Side-chain swaps in a nanobody against a Marinilabiliaceae protein

The target was a polyketide cyclase / dehydrase and lipid transport protein from Marinilabiliaceae, or possibly one domain of it.

Target sequence: MTKFEGPIRTIPHSSNVVFNFLSNFDHFESLLPPEKVTNWHSAGDTCRFTIEGIGDIGLKIIEKEPEKTIKYTADGKTPFNFFLWVQLKEIGENETKVKLTIKADLNPMLKMMVSSHVEKFLDVVTDAIVKYPYQI

Starting nanobody, numbered sequentially rather than by an antibody scheme: ELQLVESGGGLVQAGGSLTVSCAASGRVFRIIIMGWSRQAPGKERELVAGIFDSGSLIYADTVKGRFTISRDNAKNTLYLQMNSLKPEDTAMYYCAANVQDRRGETSDYWGQGTQVTVSG

This is the structural model for those sequences.
Amino acid sequence: MTKFEGPIRTIPHSSNVVFNFLSNFDHFESLLPPEKVTNWHSAGDTCRFTIEGIGDIGLKIIEKEPEKTIKYTADGKTPFNFFLWVQLKEIGENETKVKLTIKADLNPMLKMMVSSHVEKFLDVVTDAIVKYPYQI
Amino acid sequence: ELQLVESGGGLVQAGGSLTVSCAASGRVFRIIIMGWSRQAPGKERELVAGIFDSGSLIYADTVKGRFTISRDNAKNTLYLQMNSLKPEDTAMYYCAANVQDRRGETSDYWGQGTQVTVSG
């Protein structure tokens, strides 16, 4: 599988707060830039939406390690199979590092066609997670 | 098995327009994406445009707004309309398809390419 790693960023909140936000897709609608993501629908552990340039994508949460890791995969029909990890590491009181990783089943043609969009997706979502106004 | 044959390449002046076509033939279970890539001398092959089986479109930033990809399902033909052509668009243009079989395994198919040369 092809691996894409997002930037490591720091969130000024505890890993508990960040984990609880990220483990439920119903929180995500306000997070996403409407010029990149449209047609959002969610139900807790699942969601569906449209990414500019890729098409309709469904996600589901398949593993949770409290305060450390959330693993996602495709829900329903997608252009390619993939896994997404959100990894959290608390480094101090109200200070958590976050890293997003995608592994996707991309043959050479798909890799050429979509890689830059996947990389941009990781940057956009990581930035949105960092900038989210978590409840104090 | 899928076969892809490009046509319509040629020499064109900067600022001009050209349409390249890709005729697809053969039987496949599911086409995931069809598209165009290009390779200029001494450069790596790069994305130009693609169309997913959903109808969603993807373009390289360098051609966005100038090129339009489309598909005629009745003729099994993929088109690339290229407008406002620049000398840097000079390349061999390849039609490509990623297909999926009944087991979910994917395979790539490529045409032999059609040359586009932009002068001026």

All structures and binding outcomes were computed predictions, not measurements.

In trial 1, given I58Q/S107T, the nanobody was expected to surpass the starting design in binding. In CDR2, Ile58 had rested against target His117, whereas Gln58 lay against Met113 in the target's helix. Binder position 107, in CDR3, only grazed the target before and after. The trial did not separate the two swaps, and both were kept in the parent, the best design so far.

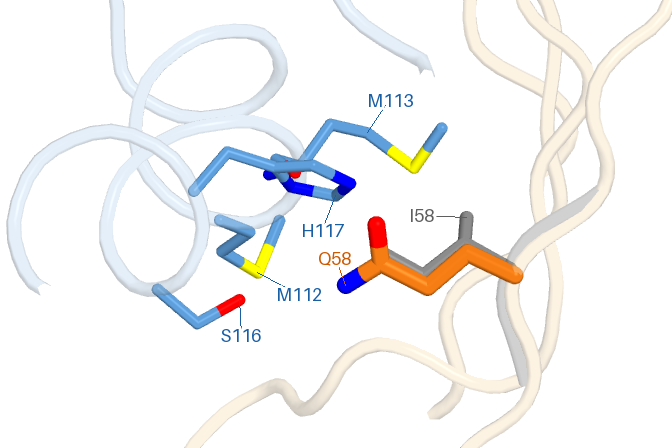
I58Q near target Met113 and His117, with the old binder laid onto the new pose (old side chain gray, new orange, target residues blue). Here and below, any dashes link polar atoms that lie close in one sampled model; some don't hold up in repeat predictions, and the text doesn't count them.

In trial 2, with F52Q, the predicted hold on the target loosened sharply, and the parent was retained. Phe52 of CDR2 had bridged target Gly53 and Ile54 and the helical residues Met113, Val114 and His117. The variant could not be placed reliably, suggesting that a flexible, polar amide was a poor substitute for a ring on this largely nonpolar surface.

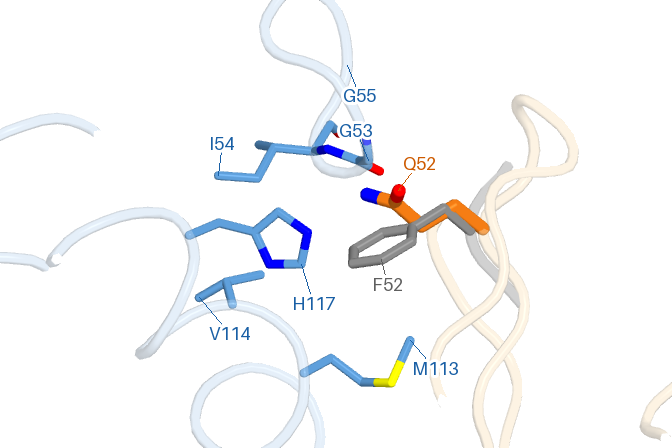
F52Q laid onto the parent's pose, near target Gly53, Ile54, Met113, Val114 and His117.

Trial 3 introduced G104Y, and the computed consequence for complex formation was a gain. Gly104 of CDR3 had only brushed target Asn81. Tyr104 lay along the target loop at Gly76, Lys77 and Thr78, hydrogen bonded to the Lys77 backbone, and bonded through its own backbone to Asn81. The ring apparently covered surface that glycine could not reach, and the variant became the parent.

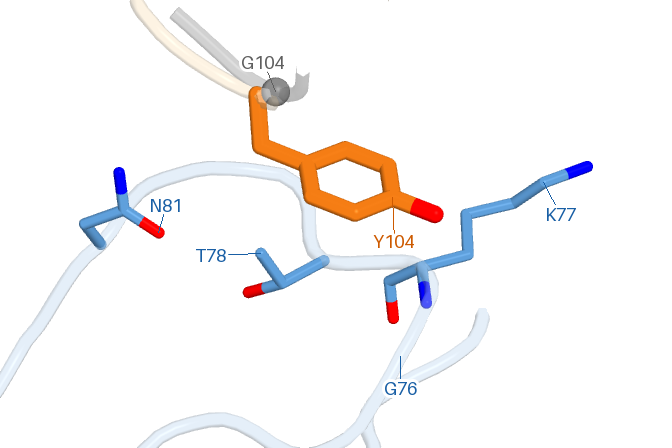
G104Y beside target Gly76, Lys77, Thr78 and Asn81.

In trial 4, Q100E/Y104G was predicted to leave the nanobody far less able to bind, and was discarded. In CDR3, Glu100 traded the glutamine's hydrogen bond to the target Thr78 backbone for a salt bridge with Lys77, while Gly104 gave up the tyrosine's packing and hydrogen bonds. The new charge pair apparently could not offset these losses.

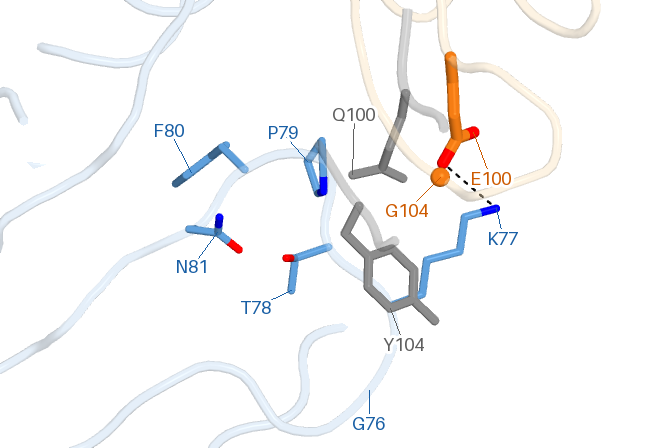
Q100E/Y104G along the target loop from Gly76 to Asn81.

Given T107S, the trial 5 variant was expected to roughly equal the parent, which kept Thr107. Either side chain made only glancing contact with target Asn107. This indifference suggested that Gln58 had been the useful swap in trial 1.

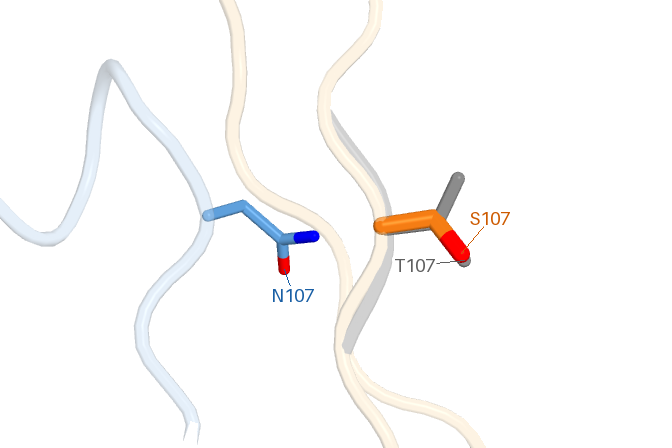
T107S beside target Asn107.

With F52S/Y104W in trial 6, the modelled grip weakened greatly, and neither swap was kept. No dependable complex emerged. Serine could hardly replace the packing of Phe52 against the target helix, so, in light of trial 2, the loss could not be pinned on tryptophan.

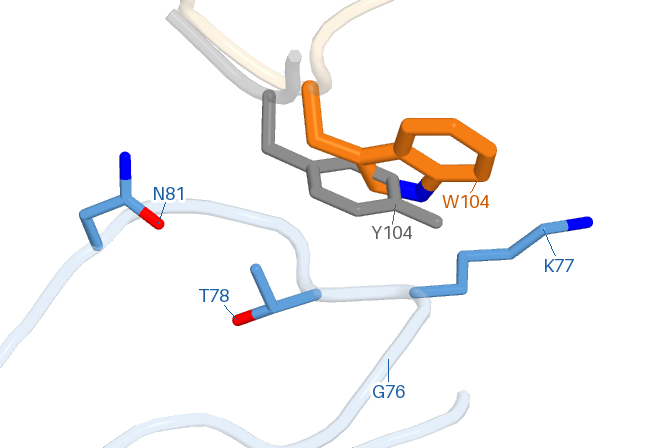
Y104W laid onto the parent's pose, near target Gly76, Lys77, Thr78 and Asn81.

Trial 7 paired I33S/S54V, for a large predicted loss in binding, and the parent stood. Ile33 of CDR1 had contacted target Met109, Leu110 and Met113, but the small, polar serine reached only Met113. In CDR2, valine lacked the hydroxyl with which Ser54 could bond to the target Gly53 backbone. Either the thinner packing or the missing bond could have contributed.

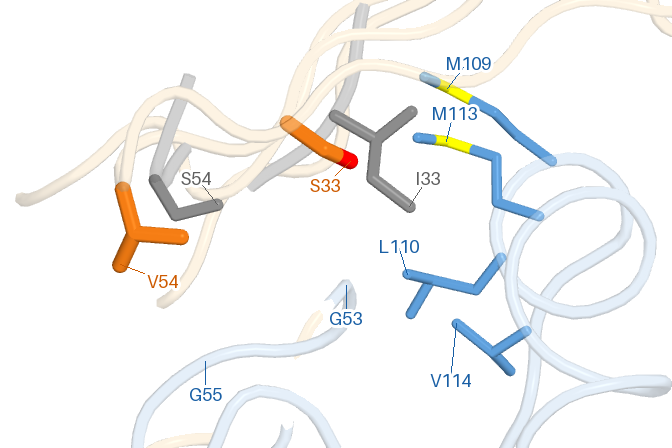
I33S/S54V with target Gly53, Gly55, Met109, Leu110 and Met113.

In trial 8, S56T/N98D was predicted to leave the nanobody about as able to bind, and was not adopted. Thr56 of CDR2 met target Gly53 as serine had. Asp98 of CDR3, similar in shape to asparagine, preserved the hydrogen bond to target Asn107, although contact with Leu110 lapsed. Both conservative swaps seemed tolerable together.

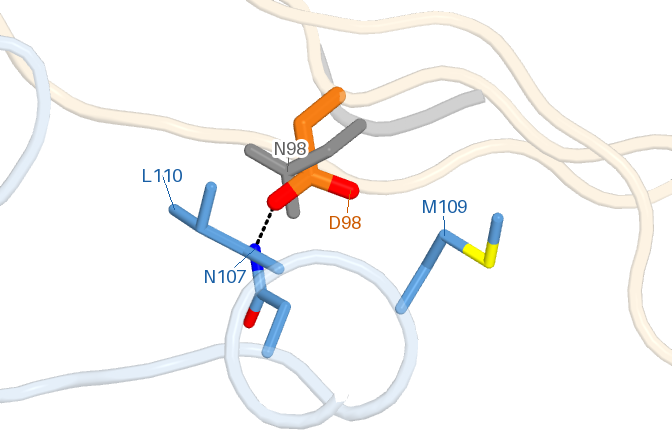
N98D near target Asn107, Met109 and Leu110.

Given N98F/R103L, the trial 9 variant was expected to fall far short of the parent, and was dropped. Its position on the target was uncertain. Phenylalanine could not reproduce the hydrogen bond from Asn98 to target Asn107, whereas binder Arg103 had scarcely reached target Asn81. Position 98 was thus the likelier cause, though it was not tested alone.

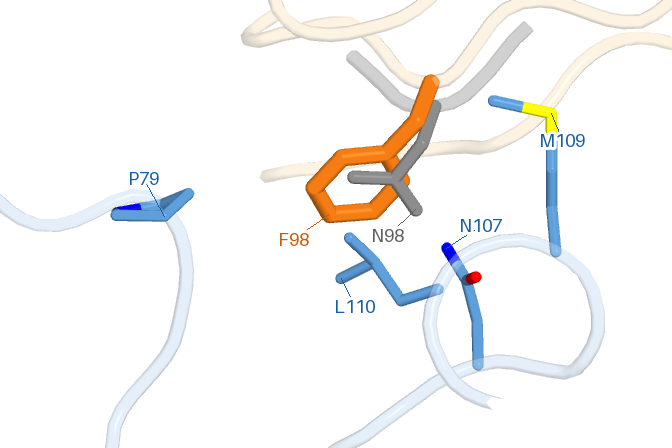
N98F among target Pro79, Asn107, Met109 and Leu110.

With Q58I/Q100E in trial 10, the computed hold slackened severely, and the parent remained. Both glutamines had hydrogen bonded to the target backbone, Gln58 at Met113 and Gln100 at Thr78, and neither replacement offered a side-chain donor. Yet each replacement had appeared in an earlier modelled complex, so this only partly explained why the pair gave no credible one.

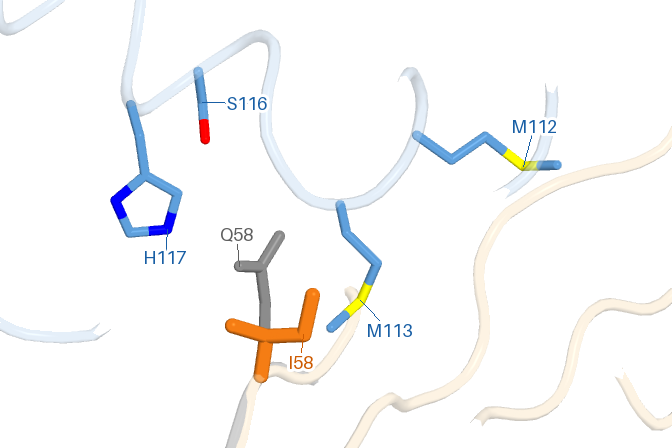
Q58I laid onto the parent's pose, near target Met112, Met113, Ser116 and His117.

Trial 11 combined G35V/T107H, and the predicted effect on complex formation was a heavy loss. Gly35 of CDR1 and Thr107 had only skimmed target Met109 and Asn107, respectively, so lost contacts offered little explanation. Added bulk may have crowded the interface, but there was no trustworthy pose to confirm it. Both swaps were set aside.

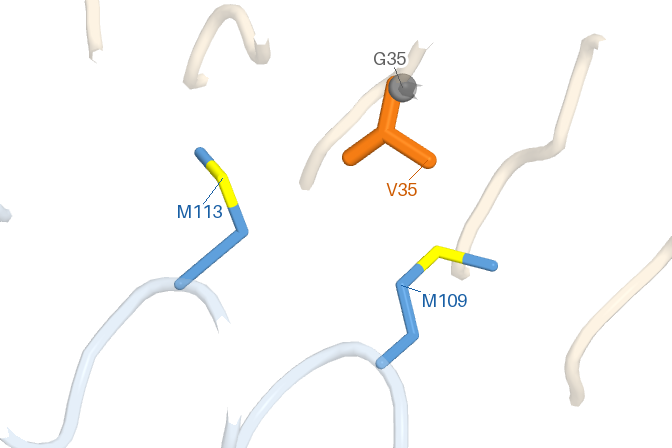
G35V near target Met109 and Met113.

In trial 12, I51R/Y104E was expected to leave the nanobody less able to bind, and was rejected. Position 51 in CDR2 stayed at the fringe of target Met113. Glu104 surrendered the tyrosine's contacts with the target loop and merely grazed Asn81, again suggesting the value of a ring there.

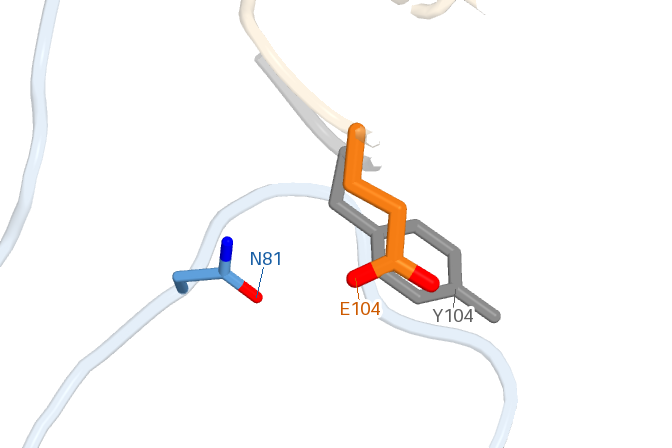
Y104E near target Asn81, with the old binder laid onto the new pose.

Given Q58F alone, the trial 13 variant was predicted to bind far more weakly than the parent, which was kept. No convincing arrangement was found. Gln58 had both touched target Met113 and hydrogen bonded to its backbone. Phenylalanine, like the original isoleucine, could not form that bond, so this site seemed to need more than nonpolar bulk.

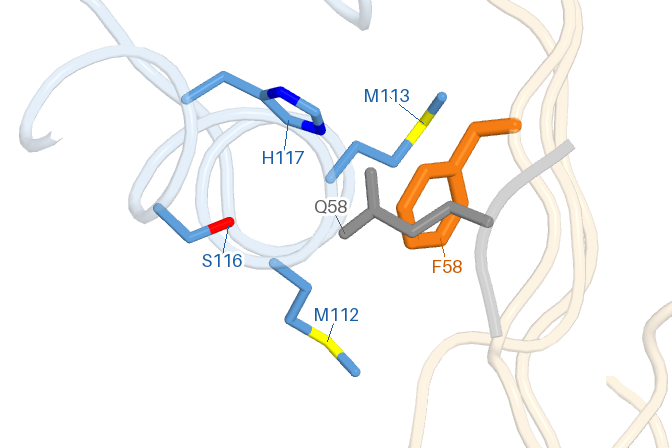
Q58F near target Met112, Met113, Ser116 and His117.

With Y104F in trial 14, the modelled hold was essentially unchanged, and Tyr104 stayed. Phe104 still lay against target Gly76 and Lys77, but lost the Thr78 contact and the hydrogen bonds. The ring therefore appeared to matter more than the hydroxyl.

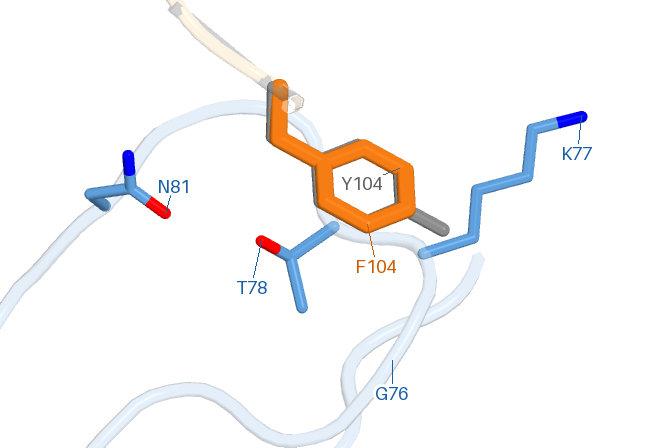
Y104F beside target Gly76, Lys77, Thr78 and Asn81.

Trial 15 made the swaps I32T/S54N, for a predicted gain in binding, and this variant became the parent. Ile32 of CDR1 had brushed target Pro79, while Thr32 made no lasting contact. Asn54 preserved the bond to the target Gly53 backbone. Elsewhere, binder Thr106 gained a backbone hydrogen bond to target Asn107 and binder Trp110 met target Pro108, although Phe52 left target Ile54. The benefit may have been indirect, since contacts at the swapped sites did not explain it.

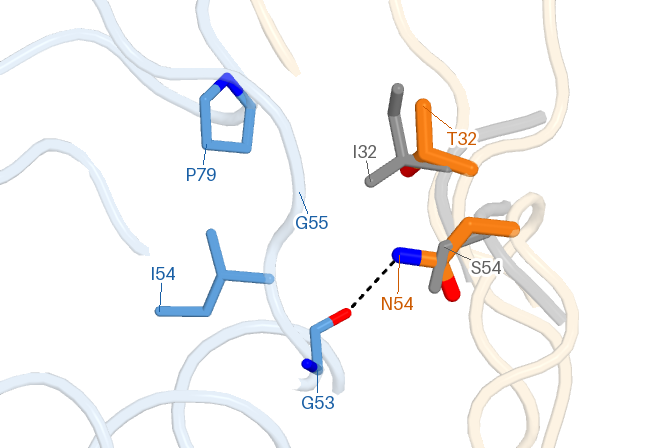
I32T/S54N with target Gly53, Ile54, Gly55 and Pro79.

In trial 16, F52Y was predicted to leave binding about the same, so the parent kept Phe52. Tyr52 retained contact with target Gly53 and Met113, exchanged Val114 for Ile54, and hydrogen bonded to the Met113 backbone. As at position 104, either ring seemed to serve, and the extra bond brought no evident advantage.

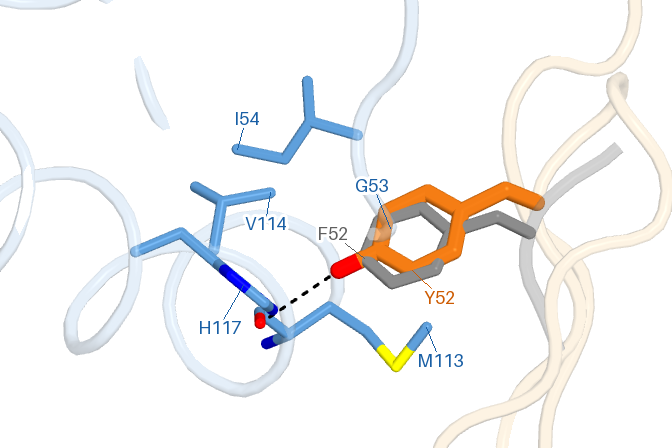
F52Y among target Gly53, Ile54, Met113, Val114 and His117.

The best design came from trial 15 and carried I32T/S54N/I58Q/G104Y/S107T. It was predicted to bind far better than the starting nanobody, with moderate confidence in the modelled interface.

Final sequence: ELQLVESGGGLVQAGGSLTVSCAASGRVFRITIMGWSRQAPGKERELVAGIFDNGSLQYADTVKGRFTISRDNAKNTLYLQMNSLKPEDTAMYYCAANVQDRRYETTDYWGQGTQVTVSG

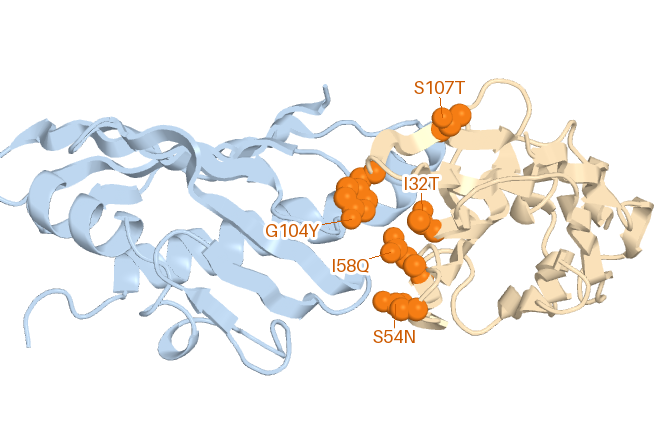
The final complex, with the target pale blue, the binder pale orange and side chains that differ from the start as orange spheres.

Taken together, the predictions favored nonpolar cover for the target's helical Met109, Leu110, Met112 and Met113, supplied by binder Ile33 and Phe52 along with Leu47, Ala96 and Trp110, the latter three never varied. They favored phenylalanine or tyrosine both at binder position 52 and at position 104, against the loop around target Lys77. Around this packing, the preferred designs offered hydrogen bonds to the target backbone from Asn54, Gln58 and Gln100, and kept a compact polar residue at position 98, near target Asn107.

The predictions argued most directly against glutamine at binder position 52, phenylalanine at 58 and glycine at 104. On the weaker evidence of paired swaps, they also discouraged shrinking Ile33, placing valine at 35 or 54, putting a large ring at 98, and introducing glutamate at 100 or 104.